A minibinder against a Knr4/Smi1-like protein

The target was a Knr4/Smi1-like domain-containing protein from Archangiaceae, possibly just one domain of it: MKIQWEPYLWTEPHPVDSQVLDQLEQQWKLKLPDLYRELVSTYQGMGPEPCAFNVGTGNDAFSVLLIVSADREKEAYSISRAHDVLSPHVPAGIFPFALTPGGEYLCFDYRNAPEQPRVVLVTAEMSIHPIADNFMSFMNSLYNG

The starting binder had 77 residues: DLDRLMRRFKVHLKILAKKYLEKNGKDYDDNEIDEIVEEVFRITKDDVISEGKEDYFEKKPDELYKYLIQVLYQVIN

Folding the sequences together gives this model.
Amino acid sequence: MKIQWEPYLWTEPHPVDSQVLDQLEQQWKLKLPDLYRELVSTYQGMGPEPCAFNVGTGNDAFSVLLIVSADREKEAYSISRAHDVLSPHVPAGIFPFALTPGGEYLCFDYRNAPEQPRVVLVTAEMSIHPIADNFMSFMNSLYNG
Amino acid sequence: DLDRLMRRFKVHLKILAKKYLEKNGKDYDDNEIDEIVEEVFRITKDDVISEGKEDYFEKKPDELYKYLIQVLYQVIN
């Protein structure tokens, strides 16, 4: 299914240079999924349509890609800020990439998949829920909720 | 267009409605969620039009989203 990317809470999303993503990989000491790099470089701070995904017996939504570049006006949606909030509460190897409507984090989980991370949801209670085996499968799983 | 902008958040509001109802121990079905969200859109549109604020909210999606969420909690409660 083809994804349409929508502006979230702002009218003019701003693409990011690949050098910013290289610096993030270096800082986090990992390789980001190739498809994620492609999408976030163009669509950071935007959300997909369709956006629903299954979790447990229910569903949730992919609201917005976290913003990788420095942006003081949108700091609450910063990937670095999200990582700072998350990292004291989860095992090493879990890194956020998106928000849900309830303010929870979709994350890459490298703990048992160092080259191809799984996608997980980290809840407000800091529970980790499996979502997809990899980022491409996650994106292909999005549906009209 | 105000309608188009509001509908950008349709699925987000559905998820928030479900989470709110679940947190309060209430059952729901998909039709009830759809009816809640459509009521939120109707109320919001009526309020915005009656106050002459279409242009304001079309330029401020963040304020519109906050307003939609406030109306959502009023509709559910």

The binder's first helix lay across the target's Cys51, Asp60, Ser63 and Pro101, while its fourth helix met the target loop running from Pro7 to Thr11. All structures and outcomes here were computed, and none was tested experimentally. Every change was made in the binder, on the running best, initially the starting design.

The first mutant changed valine 11 to leucine, histidine 12 to isoleucine and lysine 14 to tyrosine. The old residues had met the target's Cys51, Ser63 and Pro101, and Gly145, respectively. Predicted binding strength shrank sharply. No reliable pose emerged, perhaps partly because isoleucine could not replace histidine's hydrogen bond to Ser63.

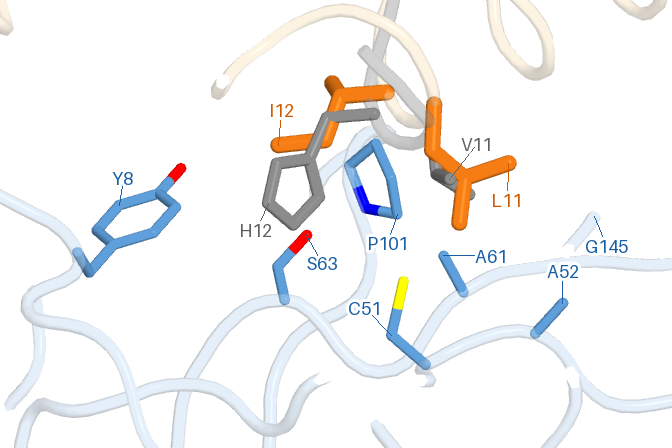
Valine 11 to leucine and histidine 12 to isoleucine near target Cys51 and Ser63, with old side chains gray, new ones orange and target residues blue. These views use one predicted model apiece and draw its polar contacts as dashes; the text counts only contacts that most of the models share.

Next came arginine 8 to lysine, lysine 19 to glycine and lysine 59 to phenylalanine. Arg8 had hydrogen-bonded to the target backbone at Pro7 and Tyr8, Lys19 had formed salt bridges with Asp60 and Glu104, and Lys59 had grazed Thr11. The modelled complex was much less stable. Lys8 kept only the Pro7 bond and the salt bridges vanished, both plausible costs.

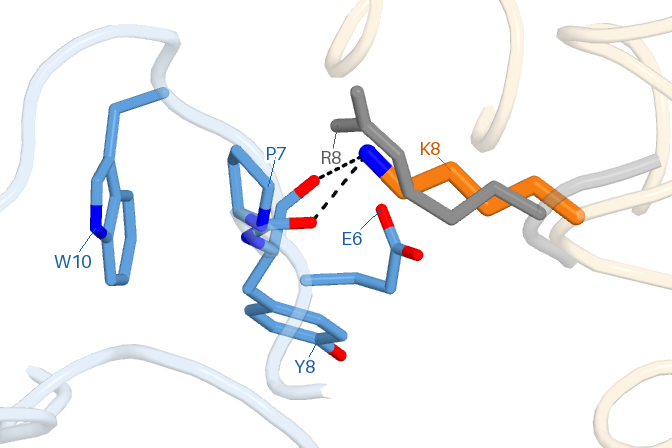
Arginine 8 to lysine beside target Glu6, Pro7 and Tyr8.

Arginine 8 to tyrosine, phenylalanine 9 to methionine and valine 11 to alanine altered contacts with the target's Glu6 to Leu9 stretch and Cys51. Predicted affinity was far below the running best. The binder found no convincing placement, possibly for want of arginine's hydrogen-bond donors.

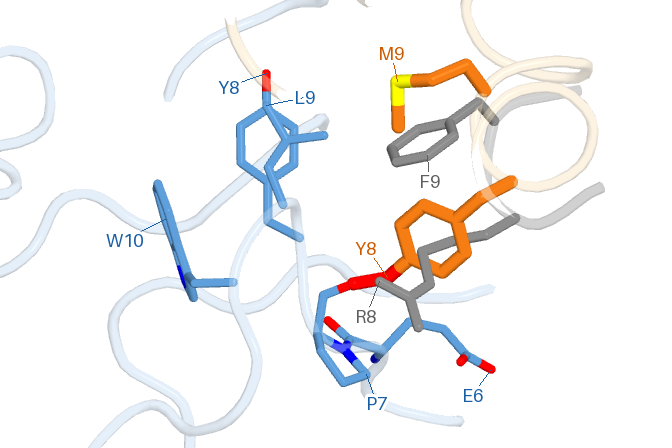
Arginine 8 to tyrosine and phenylalanine 9 to methionine along target Glu6 to Trp10.

Another mutant combined histidine 12 to glutamine, serine 50 to glycine and aspartate 62 to isoleucine. His12 had bonded to target Ser63, Ser50 had no lasting contact, and Asp62 had brushed target Leu9. In short, better binding was predicted, and this became the running best. Gln12 kept only the Pro101 contact, but Ile62 packed against target Tyr8 and Tyr77 and made a backbone-to-backbone hydrogen bond with Tyr8. These aromatics may have suited isoleucine better than a charged aspartate, though no change was isolated.

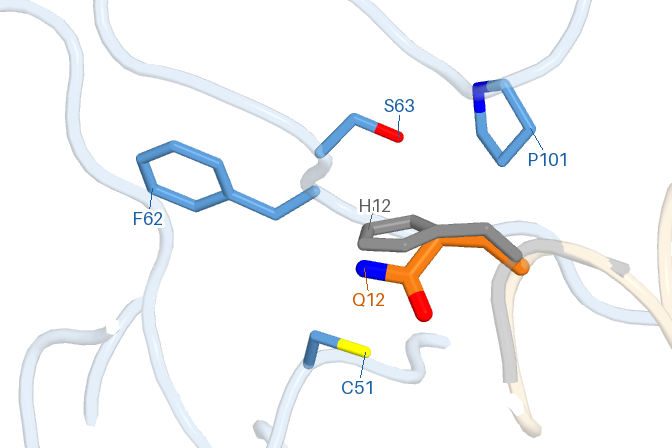
Histidine 12 to glutamine near target Ser63 and Pro101.

Glutamine 12 to tryptophan, lysine 14 to tyrosine, isoleucine 15 to histidine and proline 61 to glutamate followed. The first three had touched target Pro101, Gly145 and Asp60, and Pro61 had nestled against the Pro7 loop. Expected affinity decreased steeply. No dependable pose formed, and crowding by the new rings was one possible cause.

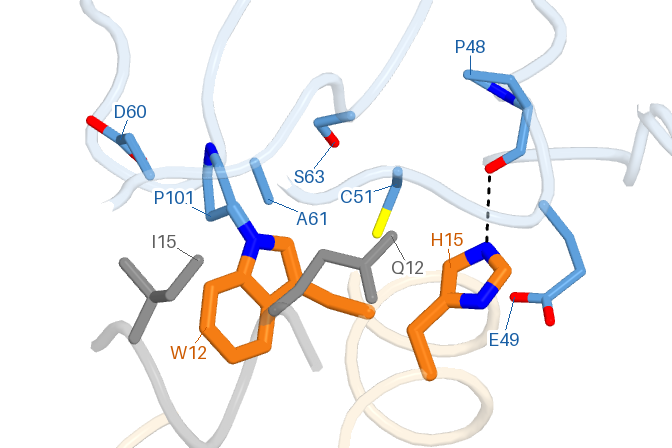
Glutamine 12 to tryptophan and isoleucine 15 to histidine near target Asp60 and Pro101.

Valine 11 to isoleucine, glutamine 12 to serine, leucine 16 to isoleucine and lysine 19 to glycine affected contacts with target Cys51, Gly145, Pro101 and Asp60. This mutant's predicted binding weakened greatly. Its placement was uncertain, but glycine, which cannot form salt bridges and destabilizes helices, was a suspect.

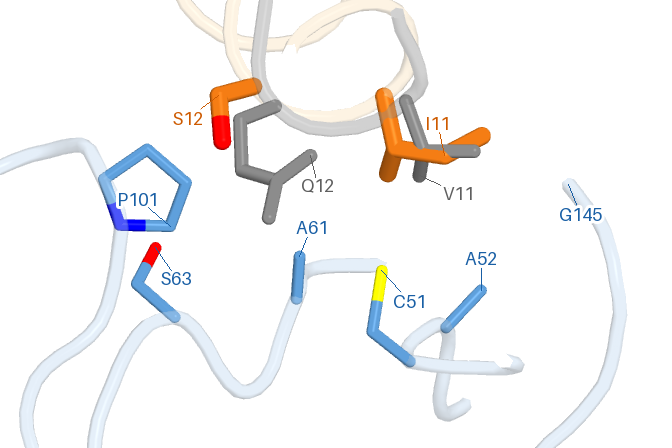
Valine 11 to isoleucine and glutamine 12 to serine near target Cys51 and Ser63.

Then came isoleucine 15 to leucine, lysine 59 to leucine, lysine 60 to tyrosine and isoleucine 62 to threonine. Ile15 had rested on target Asp60 and Pro101, the lysines had skimmed Thr11, and Ile62 had held Tyr8 and Tyr77. With these changes, the computed complex was far less stable. There was no trustworthy pose to explain why.

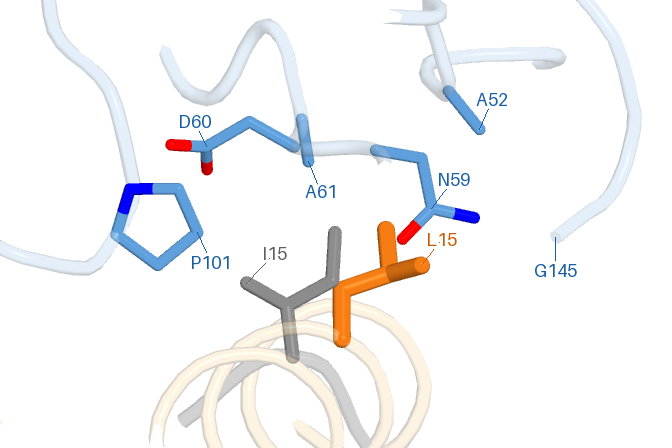
Isoleucine 15 to leucine near target Asp60 and Pro101.

One mutant carried arginine 4 to lysine, lysine 59 to proline, lysine 60 to phenylalanine and isoleucine 62 to methionine. Arg4 had paired with target Glu6, and the others had lain near Thr11 and Tyr8. Modelled affinity was much lower. Phe60 packed on Thr11 and Met62 also reached target Lys74, but the Glu6 salt bridge broke and Pro61 left Trp10 and Thr11, losses that may have outweighed the new packing.

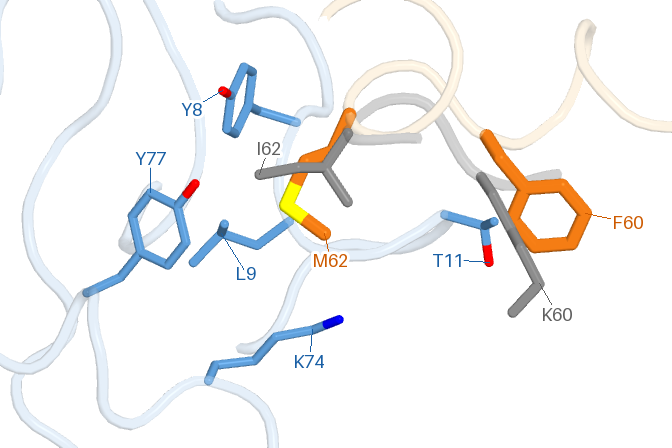
Isoleucine 62 to methionine and lysine 60 to phenylalanine near target Tyr8, Thr11 and Lys74.

Arginine 4 to asparagine, proline 61 to glycine and tyrosine 65 to arginine replaced residues touching target Glu6, the Pro7 loop and Tyr8. The forecast was much worse binding. Arg65 hydrogen-bonded to Tyr8 and the Pro101 backbone, but Asn4 and Gly61 lost contact. Glycine probably lacked the packing surface and rigidity of proline's ring.

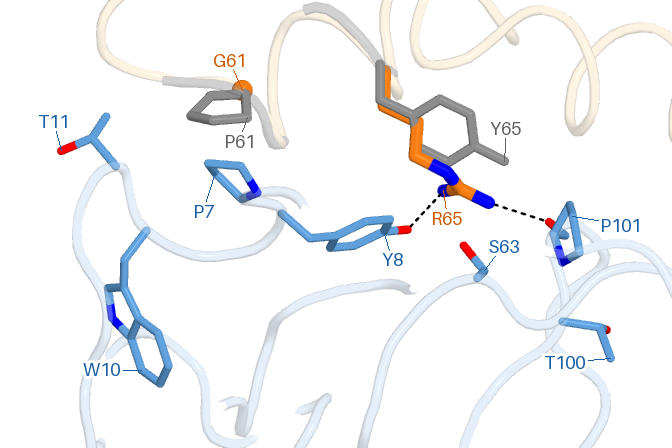
Tyrosine 65 to arginine and proline 61 to glycine near target Pro7, Tyr8 and Pro101.

The next changes were valine 11 to threonine, glutamine 12 to histidine, isoleucine 15 to valine and lysine 26 to isoleucine. Lys26 had no steady contact, while the others had covered target Cys51, Gly145, Asp60 and Pro101. Predicted affinity stayed about level, and the running best stood. Thr11 kept Cys51, Val15 kept Asp60 and Pro101, and His12 regained the Ser63 bond, suggesting that similar shapes were tolerated and glutamine was not essential.

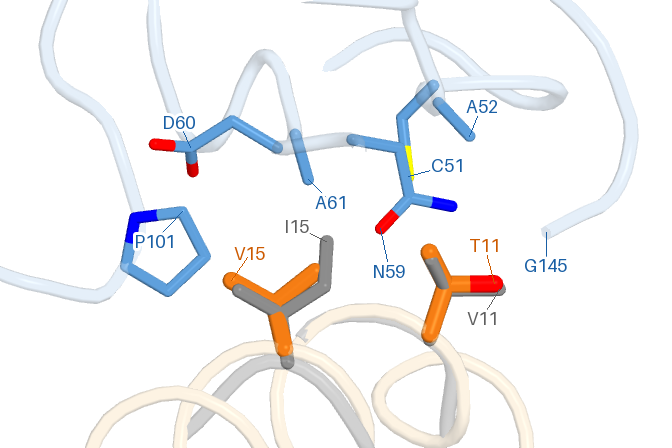
Isoleucine 15 to valine and valine 11 to threonine near target Cys51 and Asp60.

Phenylalanine 9 to serine, leucine 16 to methionine and isoleucine 62 to valine altered packing on target Tyr8, Pro101 and Tyr77. Computed binding strength fell a long way. Met16 added target Gly102, but Ser9 lost contact and Val62 touched only Leu9, without the backbone bond. Releasing Tyr8 was the likely cost.

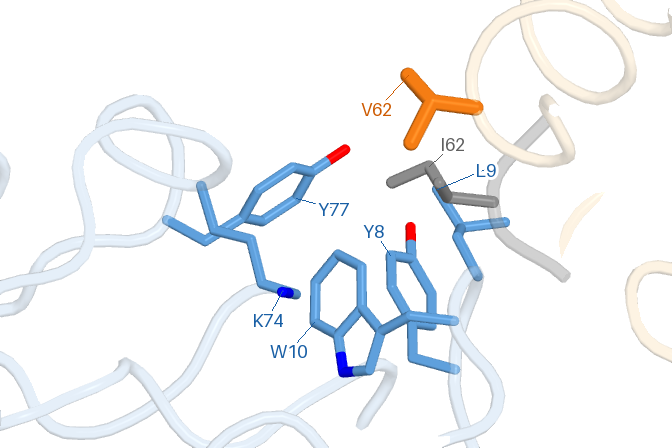
Isoleucine 62 to valine near target Tyr8, Leu9 and Tyr77.

Arginine 8 to lysine, glutamine 12 to valine, proline 61 to leucine and isoleucine 62 to valine came together. Gln12 had touched target Pro101, and the rest had gripped the stretch from Glu6 to Thr11. The predicted complex was much less stable. No clear pose remained, perhaps because several anchors changed at once.

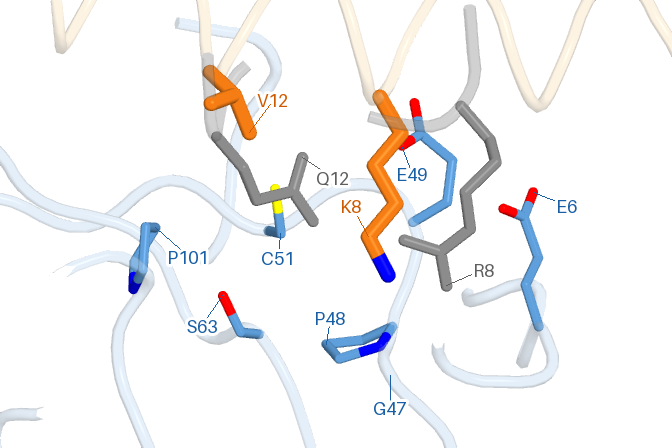
Arginine 8 to lysine and glutamine 12 to valine near target Glu6 and Ser63.

Lysine 18 to isoleucine, lysine 59 to phenylalanine and isoleucine 62 to phenylalanine replaced light contacts with target Asn59 and Thr11 and the grip on Tyr8. Expected affinity was far lower than the running best's. Yet Phe62 kept the backbone bond and packed on Tyr8, Leu9 and Tyr77, so the contacts did not explain the drop.

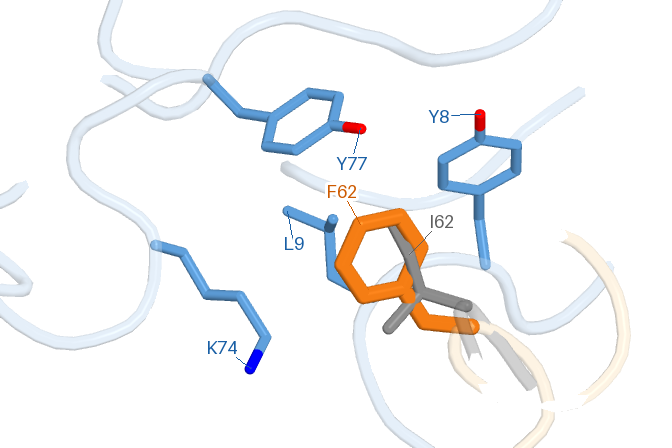
Isoleucine 62 to phenylalanine among target Tyr8, Leu9 and Tyr77.

Another mutant had arginine 8 to asparagine, lysine 18 to threonine, proline 61 to tryptophan and tyrosine 65 to phenylalanine. Lys18 had grazed target Asn59, and the others had held the Glu6 to Thr11 stretch. The prediction was much weaker binding. Phe65 reached target Pro101, but Asn8, probably too short, lost arginine's backbone bonds, and Lys14 released Gly145.

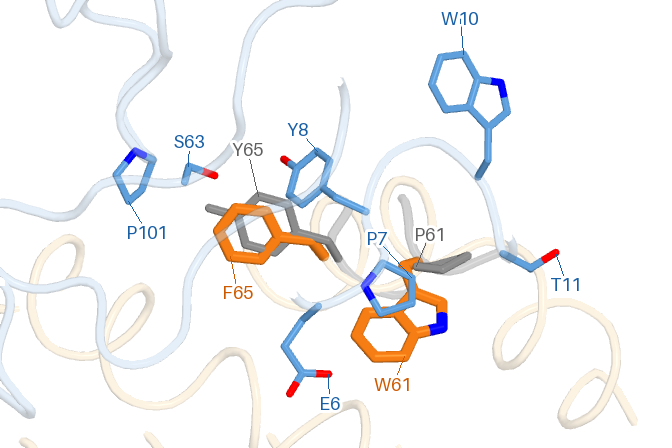
Proline 61 to tryptophan and tyrosine 65 to phenylalanine near target Pro7, Tyr8 and Pro101.

Isoleucine 15 to valine, isoleucine 62 to histidine, tyrosine 65 to phenylalanine and isoleucine 76 to leucine followed. Ile15 had touched target Asp60 and Pro101, Ile62 and Tyr65 had packed on Tyr8, and Ile76 had no steady partner. Predicted affinity increased, making this the running best. His62 kept the backbone pairing and added a hydrogen bond to Tyr8's backbone, Phe65 spanned Tyr8 and Pro101, and Gln12 bonded to Ser63. These probably helped together, although the latter two had also appeared in the preceding mutant without rescuing it.

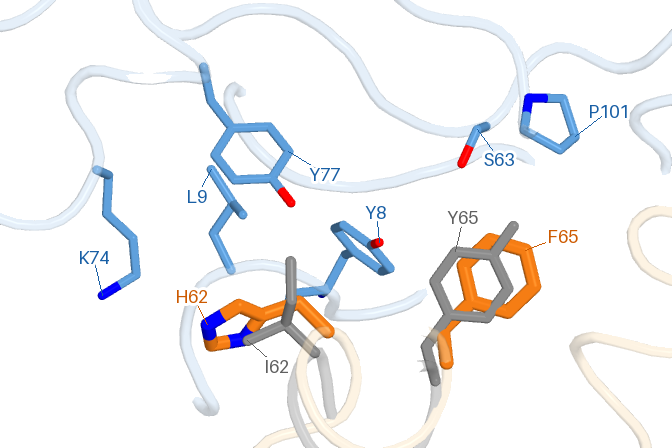
Isoleucine 62 to histidine and tyrosine 65 to phenylalanine near target Tyr8 and Pro101.

Methionine 6 to isoleucine, valine 40 to alanine, proline 61 to leucine and tyrosine 67 to phenylalanine came next. Only Pro61 had steadily touched the target, at Pro7 and Tyr8. Modelled binding strength shrank drastically. No credible pose emerged, which fitted a need for proline, though the other changes could have disturbed the fold.

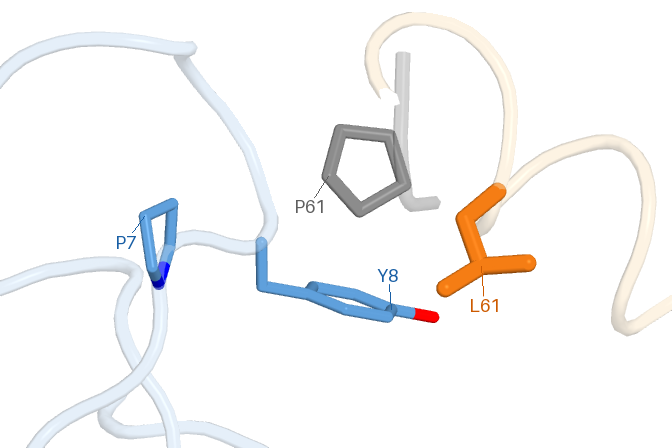
Proline 61 to leucine, overlaid on the earlier design's pose, beside target Pro7 and Tyr8.

The best design, predicted to bind far better than the start, carried Gln12, Val15, Gly50, His62, Phe65 and Leu76: DLDRLMRRFKVQLKVLAKKYLEKNGKDYDDNEIDEIVEEVFRITKDDVIGEGKEDYFEKKPHELFKYLIQVLYQVLN

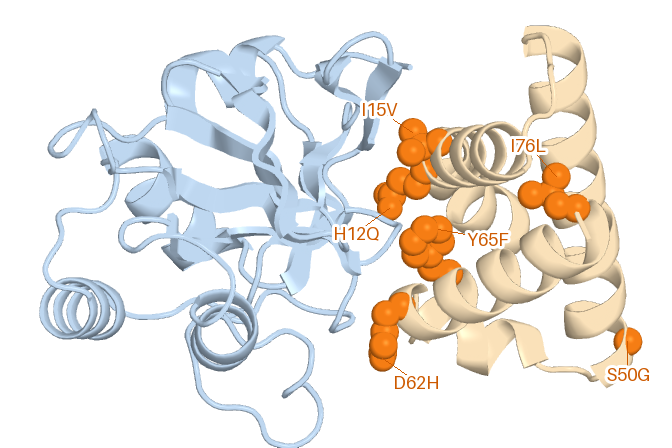
The final complex, target pale blue and binder pale orange, with changed side chains as orange spheres.

The predictions favored a binder that surrounded target Tyr8 with Phe9, Pro61, His62 and Phe65, while Arg8 bonded to the neighboring backbone. Along the first helix, they favored compact branched residues at 11 and 15, glutamine or histidine at 12 for target Ser63, leucine at 16 for Pro101, and lysines at 14 and 19 for Gly145 and Asp60. They disfavored every mutant that replaced Arg8, Lys59 or Pro61, put glycine at 19, or placed a hydrophobic residue at 12. Because changes always came in groups, these preferences remained inferences.